# Side-chain swaps in a nanobody against a PemK/MazF toxin

The surface this nanobody covers is made of loops and short stretches of strand, with exposed prolines, a run of threonines and a few basic side chains. It belongs to a PemK/MazF family toxin from a type II toxin-antitoxin system of Halobacteria. Every structure and binding outcome described here is a computational prediction, not a measurement.

Target sequence: MAYPQSAIVIAEDPFGNAPKRPYLILSNDHVPFYGQEYIAVVITTTARTEAIELTTNRFEKGRLPQMSYVSPWSVLTLKDWMITKQPAKATDTTVDDVRQEMEAYLRTD

Starting nanobody: QVQLVESGGGLVQAGGSLRLSCAASESISSFKMVGWFRQAPGPEREFVATIFISNDKTYYRNSVKGRFTISRDNAKNTVYLQMNNMKPEDTAVYYCAAARRLGWFEANDFDYWGQGTQVTVSS

Modelled complex:
Amino acid sequence: MAYPQSAIVIAEDPFGNAPKRPYLILSNDHVPFYGQEYIAVVITTTARTEAIELTTNRFEKGRLPQMSYVSPWSVLTLKDWMITKQPAKATDTTVDDVRQEMEAYLRTD
Amino acid sequence: QVQLVESGGGLVQAGGSLRLSCAASESISSFKMVGWFRQAPGPEREFVATIFISNDKTYYRNSVKGRFTISRDNAKNTVYLQMNNMKPEDTAVYYCAAARRLGWFEANDFDYWGQGTQVTVSS
């Protein structure tokens, strides 16, 4: 029914720039409107030094068809109706690493 | 070596139509997907349309849905982009791209690229 934290899902692009793409679910079940909305980050095939590479050991279950990268700065609210399937699940450590990088971009100095 | 050659670009008035062609040096059936990207001034090529070769399923960026149509002709080893009701924001260099694997509509998902053809839409 609802997608848990660390789910890797395929969903429509909410900005309409692409028909669908992978996302990593960061939100836990306490997020407001859980089951309808999720906090997610973009997964891309474009390598960047700032991104977290999804090596084999970062998957708990399943896989993606190509080497992929998590972009911790590309955070969005993902609606449940935009999600078409869940091909994979990341490890808890991977979610922690993504969260730490995202928090670094959000700190007030 | 796989070669992709685009043709059909040029100048068109707003509201007009153009048809782009992408001729492949080998059978279109050897690819999993063939698509069109475009680049306006700036660093990134943006997705326009893709056709999946096994089932002819097509996908479009939202801003061109209903105006552009991707299709193919296996006998001619050619993929087409029919562009109708064109707008000034469609002005770009259009690239044909192909891949032997499935992907997520990003430029890095495509292995073979044409040289590009300029499309200019005047108001």
């Amino acid at each position: 029914m609802a997608y848990p934290q660390s789910a890797i899902v395929i969903a429509e692009d909410p900005f309409g720039n692409a028909p669908k793409r992978p996302y990593l679910i960061l939100s836990n079940d306490h997020v407001p409107f859980y089951g309808q909305e999720y906090i997610a980050v973009v997964i891309t095939t474009t390598a960047r030094t700032e991104a977290i590479e999804l090596t084999t050991n970062r998957f708990e279950k399943g896989r993606l068809p190509q080497m992929s990268y998590v972009s911790p700065w590309s955070v969005l609210t993902l609606k449940d109706w935009m999600i078409t399937k869940q091909p994979a699940k990341a490890t808890d450590t991977t979610v922690d690493d993504v969260r730490q990088e995202m928090e670094a971009y959000l700190r007030t100095d | 070596q796989v070669q992709l050659v685009e043709s059909g670009g040029g100048l068109v008035q707003a509201g007009g139509s153009l048809r782009l062609s992408c001729a492949a040096s080998e059978s279109i059936s050897s690819f999993k997907m063939v698509g069109w990207f475009r680049q306006a001034p700036g660093p990134e090529r943006e997705f326009v349309a893709t056709i999946f070769i096994s089932n002819d399923k097509t996908y479009y960026r939202n801003s061109v849905k209903g105006r552009f149509t991707i299709s193919r002709d296996n006998a001619k080893n050619t993929v087409y982009l029919q562009m109708n009701n064109m707008k000034p924001e469609d002005t770009a260099v259009y690239y044909c791209a192909a891949a032997r694997r499935l992907g997520w509509f990003e430029a890095n998902d495509f292995d073979y690229w044409g040289q590009g053809t300029q499309v200019t839409v005047s108001s």

Numbering runs sequentially along each chain and follows no antibody scheme. At the start, the binder's framework and CDR2 meet the target loop from Gly16 to Pro19, while CDR3 reaches across to the threonines and to target Pro65 and Gln66. Each candidate is built on, and compared with, the best design so far, called the baseline.

## Y59V/E106K

Binder Tyr59, in CDR2, rests on target Pro19. Glu106, in CDR3, forms a salt bridge with target Arg21 and hydrogen bonds with Thr44, Thr45 and Thr46.

The predicted effect is strongly negative, and the baseline stays. No reliable pose emerges. Lysine would face Arg21 with a like charge, a plausible cause, although the smaller valine may contribute.

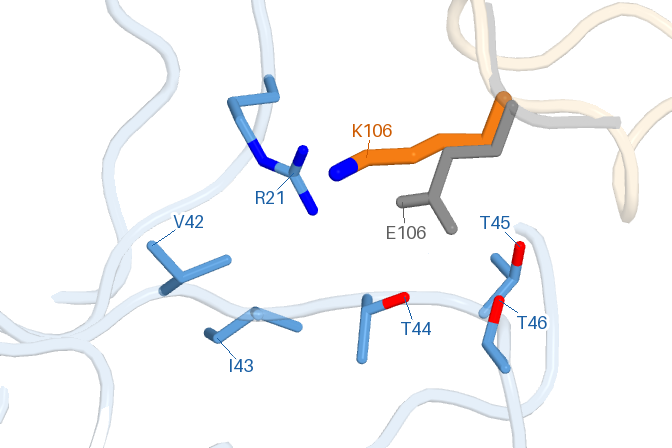
E106K overlaid on the baseline pose near target Arg21 and Thr44 to Thr46, with the old side chain gray, the new one orange and target residues blue. Only one of the repeated predictions is pictured each time, with dashes for its possible hydrogen bonds; the discussion ignores those that don't recur across predictions.

## R101K/L102D

In the binder's CDR3, Arg101 lies against target Gln66 and hydrogen-bonds to it, while Leu102 only grazes that residue.

The predicted effect is positive, and this becomes the baseline. Lys101 keeps little contact with Gln66, but Asp102 settles against target Pro65 and makes a backbone hydrogen bond to Gln66. Binder Asp109 also shifts to a backbone bond with Gln66. The loop probably seats better here, though neither swap can be credited alone.

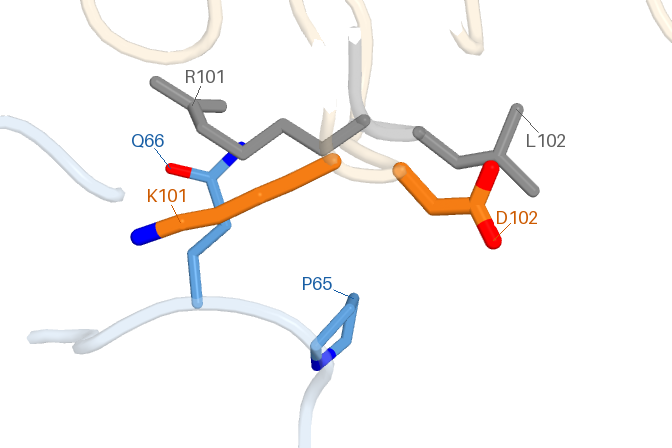
R101K and L102D beside target Pro65 and Gln66.

## E106D/N108E

Binder Glu106 ties target Arg21 to the threonine run. Nearby, binder Asn108 touches target Thr45 and hydrogen-bonds to Thr46.

Here the predicted effect is negative and large, so both swaps are dropped. The model finds no dependable placement. Aspartate keeps the charge but is one carbon shorter, perhaps too short to reach both arginine and threonines. Glu108 also puts another acid close by.

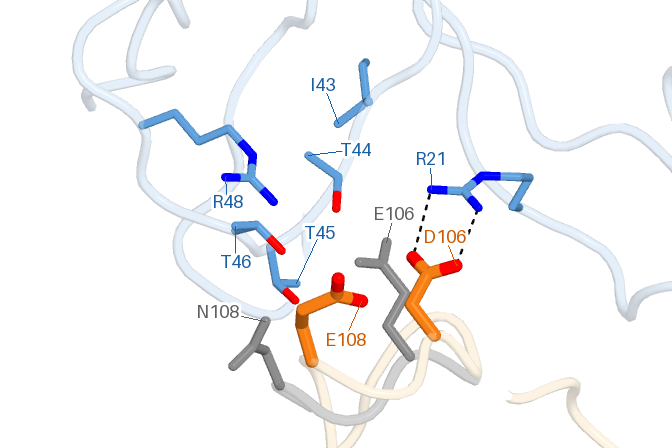
E106D and N108E with target Arg21, Thr44 to Thr46 and Arg48.

## Y59S/F105Y

The rings of binder Tyr59 and Phe105 both lie against target Pro19 and Lys20.

The predicted effect is negative, leaving the baseline unchanged. Ser59 reaches only Pro19. Tyr105 keeps the old contacts and, like binder Phe47, now touches target Ala18, but binder Lys57 comes close to the similarly charged Lys20. That repulsion and the lost ring at 59 may outweigh the added packing.

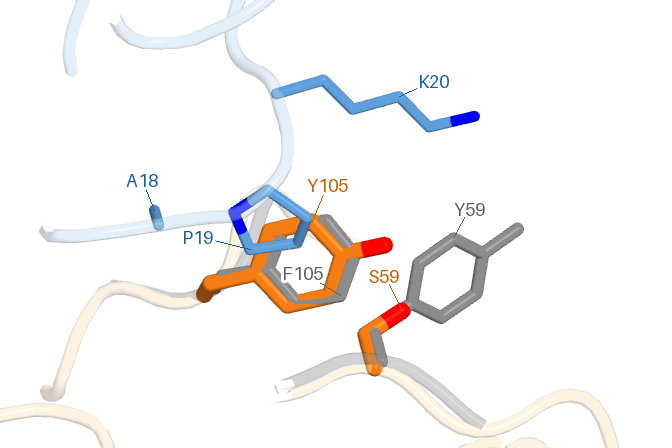
Y59S and F105Y around target Ala18, Pro19 and Lys20.

## N108G/D109Y

Binder Asn108 touches target Thr45 and bonds to Thr46. Binder Asp109 touches and hydrogen-bonds to Thr45, with a backbone bond to Gln66.

This pair has a positive predicted effect and is carried forward. Gly108 now makes a backbone bond to Gln66, Tyr109 spreads over Thr45, Pro65 and Gln66, and binder Trp104 gains target Leu64. Binder Asp102 loses its contacts, and Glu106 its bond to Thr46. A flexible glycine beside a broad ring plausibly trades polar contacts for closer packing.

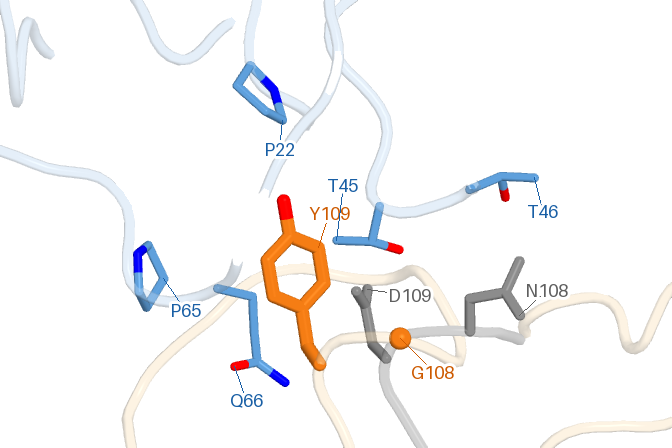
N108G and D109Y among target Thr45, Thr46, Pro65 and Gln66.

## S54K/W104M

Binder Ser54, in CDR2, has no lasting contact with the target. Trp104 sits on a nonpolar patch formed by target Ile10, Leu64 and Pro65.

The predicted effect is sharply negative, and neither swap is kept. The complex has no trustworthy pose. Methionine is still hydrophobic and position 54 had no steady contact to lose, so the contacts do not explain the result.

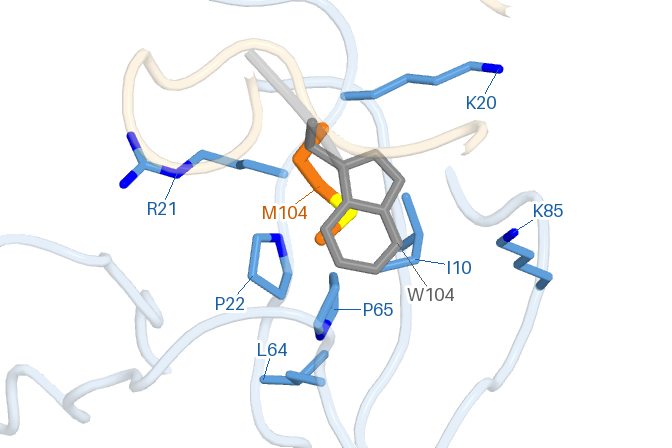
W104M near target Ile10, Pro22, Leu64 and Pro65.

## K101M/W104E

In the current baseline, binder Lys101 hydrogen-bonds to the backbone of target Pro65, and Trp104 covers target Ile10, Leu64 and Pro65.

A large negative effect is predicted, and the baseline holds. No convincing arrangement is found. Methionine cannot donate the lysine's hydrogen bond, and glutamate would bring a charge onto nonpolar surface. Either could be costly.

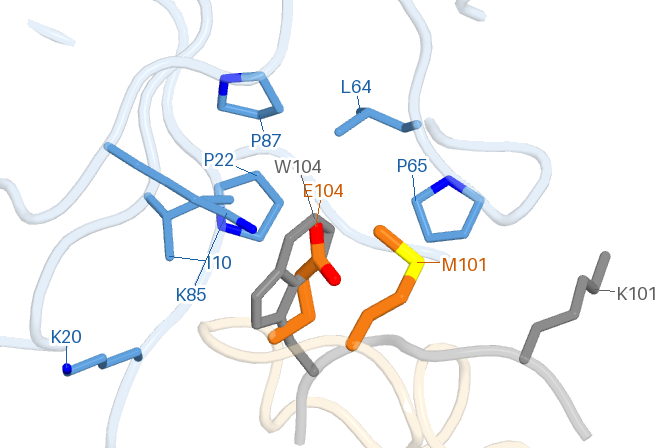
K101M and W104E with target Ile10, Leu64 and Pro65.

## D56G/W104M/Y109M

Binder Asp56, in CDR2, makes no steady target contact. Trp104 lies on target Ile10, Leu64 and Pro65, and Tyr109 on Thr45, Pro65 and Gln66.

The predicted effect is positive, and all three swaps enter the baseline. Met104 fits against Ile10, Pro22 and Pro65, Met109 touches Pro65 alone, and Gly56 still has no steady partner. Binder Phe105 gains a backbone-to-backbone hydrogen bond with target Lys20, and Phe47 reaches Ala18. Glu106 picks up Pro22 but gives up Thr44 and its bond to Thr45.

Slimmer side chains may let CDR3 settle closer to Lys20. Since W104M also appeared in a losing candidate, its value seems to depend on the accompanying swaps.

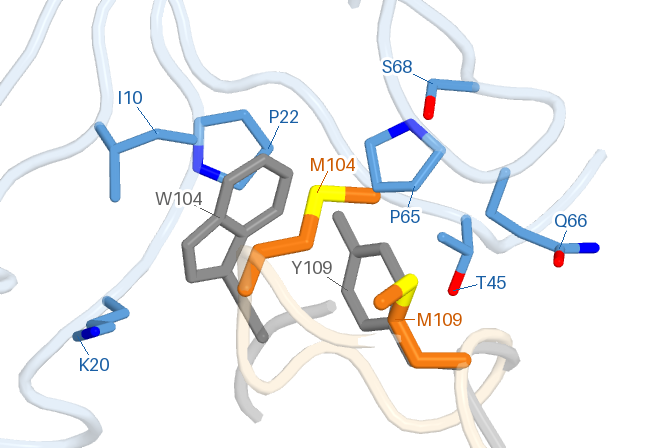
W104M and Y109M beside target Ile10, Pro22, Thr45 and Pro65.

## Y59I/G108N

Binder Tyr59 leans on target Pro19 and Lys20, and Gly108 now makes a backbone hydrogen bond to target Thr45.

The predicted effect is strongly negative, so the baseline is retained. The binder's position becomes uncertain. Branched isoleucine may be a poor substitute for a flat ring on proline, and asparagine may restrict the backbone at 108.

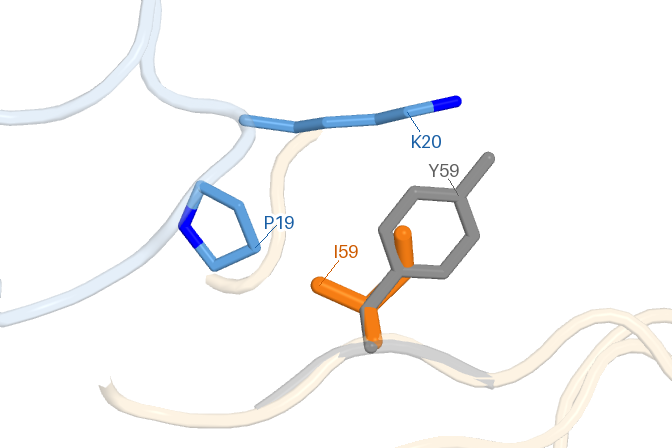
Y59I overlaid on the baseline pose at target Pro19 and Lys20.

## K101L/E106Q

Binder Lys101 touches target Pro65 and hydrogen-bonds to its backbone and to Gln66. Glu106 pairs with target Arg21 and touches Pro22 and Thr45.

The candidate is set aside with a large negative predicted effect. It yields no reliable pose. Glutamine has glutamate's length without its charge, and leucine has no donor group, so polar anchors on both sides of CDR3 are probably lost.

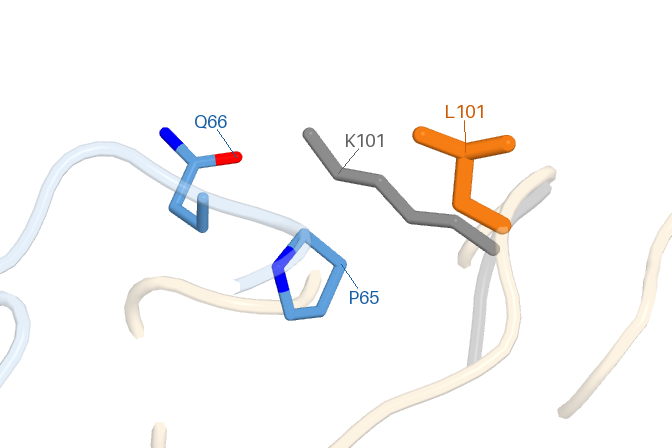
K101L overlaid on the baseline pose at target Pro65 and Gln66.

## K101R/M104W

Both swaps restore starting residues. Binder Lys101 bonds to target Gln66 and the Pro65 backbone, while Met104 contacts target Ile10, Pro22 and Pro65.

The predicted effect is heavily negative, and the baseline stands. Arg101 keeps the Gln66 bond but not the one to Pro65. Trp104 leaves Ile10 and touches Lys20 to Pro22, Thr45, Leu64 and Pro65. Binder Gly103 gains a backbone bond to Lys20 and Glu106 regains Thr44, but Phe105 and Tyr59 lose their backbone bond and packing, respectively, at Lys20. The wider contact seems to come with a less favorable seating of the loop.

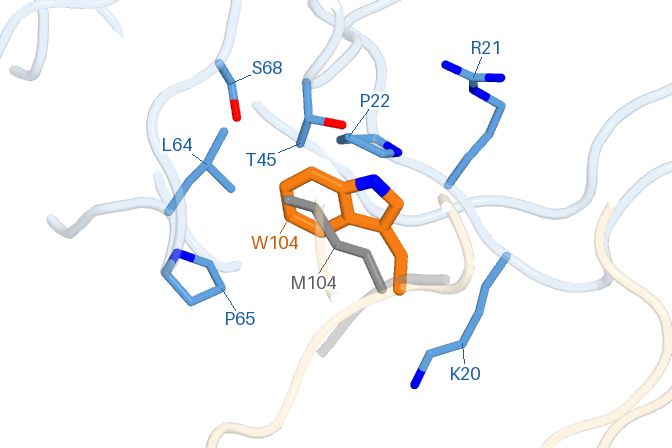
M104W among target Lys20 to Pro22, Thr45, Leu64 and Pro65.

## K101R/G108N

Binder Lys101 holds target Pro65 and Gln66, and the backbone of Gly108 bonds to target Thr45.

This combination has a large negative predicted effect and is discarded. No pose is well supported. Arginine could reach Gln66 in the previous candidate, so lost bonding ability is an unlikely explanation. Extra bulk at both positions may disturb the loop instead.

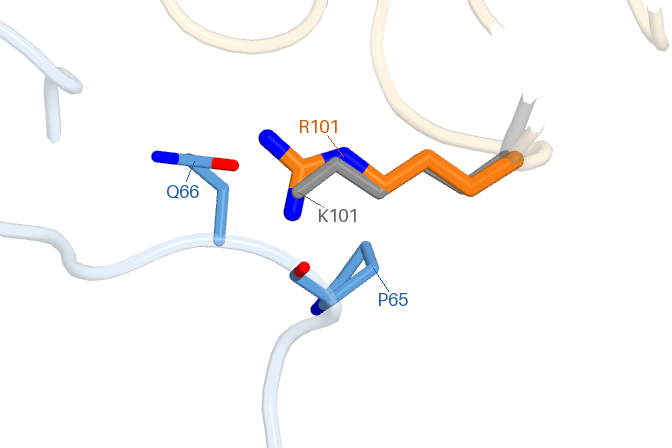
K101R overlaid on the baseline pose beside target Pro65 and Gln66.

## F105P/E106D/A107I

Binder Phe105 covers target Pro19 and Lys20 and bonds to the Lys20 backbone. Glu106 pairs with target Arg21, and Ala107 just brushes target Thr45.

The predicted effect is strongly negative, and none of these is kept. The model cannot place the binder with confidence. Proline has neither an aromatic ring nor a backbone NH, and aspartate shortens the reach to Arg21. Both are plausible causes, while the part played by isoleucine is unknown.

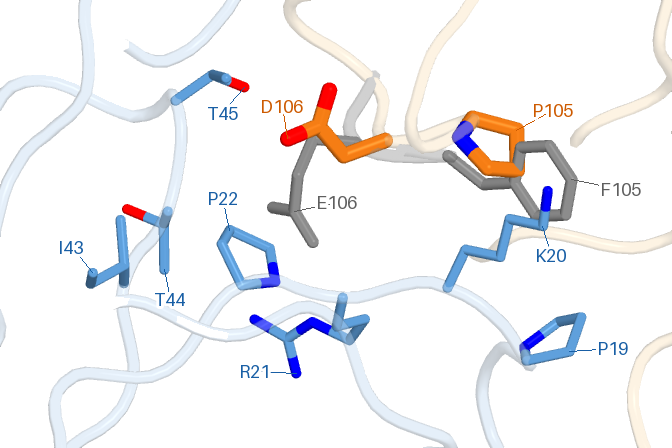
F105P and E106D overlaid on the baseline pose near target Pro19 to Pro22 and Thr45.

## Y59F/G103R

Binder Tyr59 sits against target Pro19 and Lys20, while Gly103 lightly touches target Ile10 and Lys20.

The baseline stays, as the predicted effect is negative by a wide margin. No dependable pose results. Phenylalanine preserves the ring, so suspicion falls more on a bulky positive arginine beside Lys20, though the missing hydroxyl at 59 cannot be ruled out.

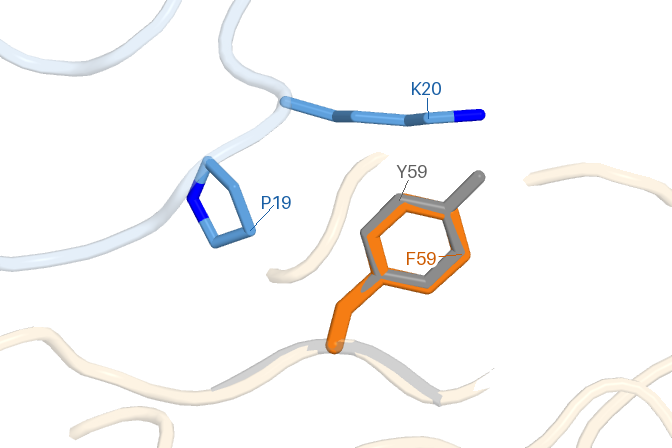
Y59F overlaid on the baseline pose against target Pro19 and Lys20.

## M104W/G108N

Binder Met104 occupies the patch of target Ile10, Pro22 and Pro65, and Gly108 bonds through its backbone to target Thr45.

The predicted effect is sharply negative, and the pair is not adopted. Trp104 again spreads away from Ile10, while Asn108 hydrogen-bonds to Thr45 and Gln66. Binder Lys101 loses its bond to the Pro65 backbone, Phe105 its bond to the Lys20 backbone, and Tyr59 its contact with Lys20. The new bonds apparently do not make up for these losses.

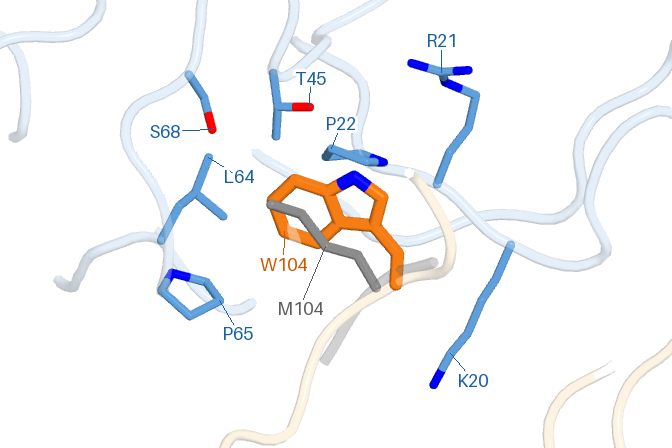
M104W with target Lys20 to Pro22, Thr45, Leu64 and Pro65.

## Y59N/K101L

Binder Tyr59 covers target Pro19 and Lys20, and Lys101 donates hydrogen bonds at target Pro65 and Gln66.

A large negative effect is predicted, so the baseline is unchanged. The binder has no credible placement. Removing a ring at one end of the interface and a donor at the other probably weakens both holds.

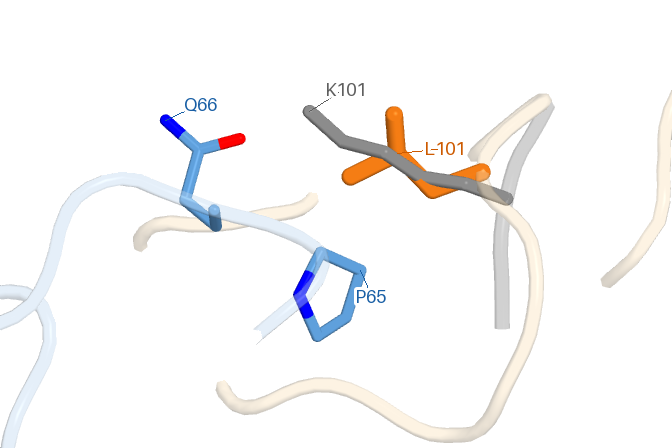
K101L overlaid on the baseline pose next to target Pro65 and Gln66.

## M104W/G108E/M109D

Binder Met104 contacts target Ile10, Pro22 and Pro65, Gly108 has its backbone bond to Thr45, and Met109 rests on Pro65.

The predicted effect is strongly negative, and the swaps are dropped. Trp104 keeps the methionine's partners, Glu108 touches Thr45 and Thr46, and Asp109 bonds to Thr45 and Gln66. Binder Asp102 regains Pro65 and Gln66, much as in an earlier baseline. The bonds from Lys101 and Phe105 to the target backbone vanish again, suggesting that these matter more than added threonine contacts.

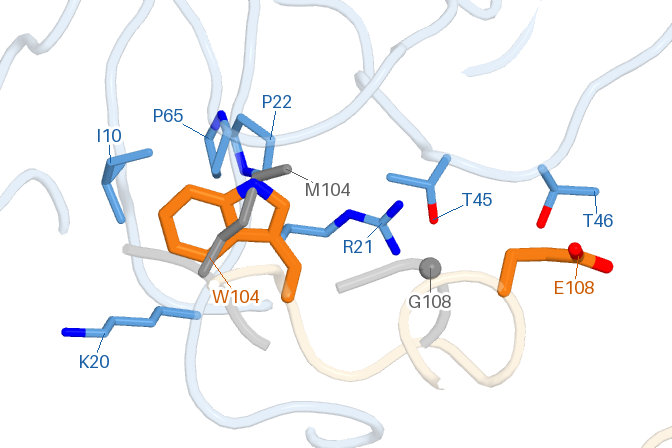
M104W and G108E near target Ile10, Pro22, Thr45, Thr46 and Pro65.

## The resulting design

The best design is the baseline set by D56G/W104M/Y109M. Relative to the start it carries D56G/R101K/L102D/W104M/N108G/D109M. It is predicted to bind far better, with a confidently modelled interface.

Final nanobody: QVQLVESGGGLVQAGGSLRLSCAASESISSFKMVGWFRQAPGPEREFVATIFISNGKTYYRNSVKGRFTISRDNAKNTVYLQMNNMKPEDTAVYYCAAARKDGMFEAGMFDYWGQGTQVTVSS

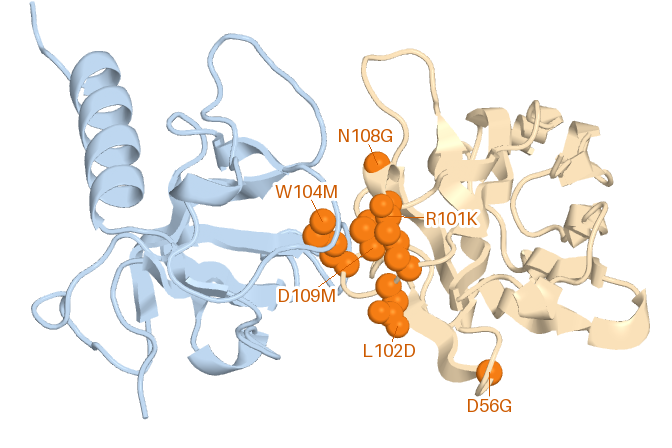
The whole final complex, with the target pale blue, the binder pale orange and side chains that differ from the start as orange spheres.

## What this target wants from a binder

The predictions favor a long acidic side chain at binder position 106, facing target Arg21. Every candidate that shortens, neutralizes or reverses Glu106 loses its pose. They also favor rings over target Pro19 and Lys20, supplied by Tyr59 and Phe105, with Phe105 bonding to the Lys20 backbone.

Around target Pro65, the preferred set is Lys101 as a hydrogen-bond donor, Met104 as a flexible hydrophobe reaching Ile10 and Pro22, and Met109 for packing. Gly108 lets the backbone bond to target Thr45. In the framework, binder Phe47 covers target Ala18 and Pro19, Arg61 bonds to Asn17, Asn62 bonds to Gly16, and Glu44 pairs with Arg48, though none of these positions was varied.

The predictions argue against nonpolar residues at 101, charge at 104, proline at 105, side chains at 103 or 108, and positive charge near target Lys20 and Arg21. Returning to tryptophan at 104 repeatedly coincides with losing bonds to the target backbone. Because every candidate combines swaps, these are patterns rather than isolated effects, but they favor preserving those backbone bonds over simply adding contacts.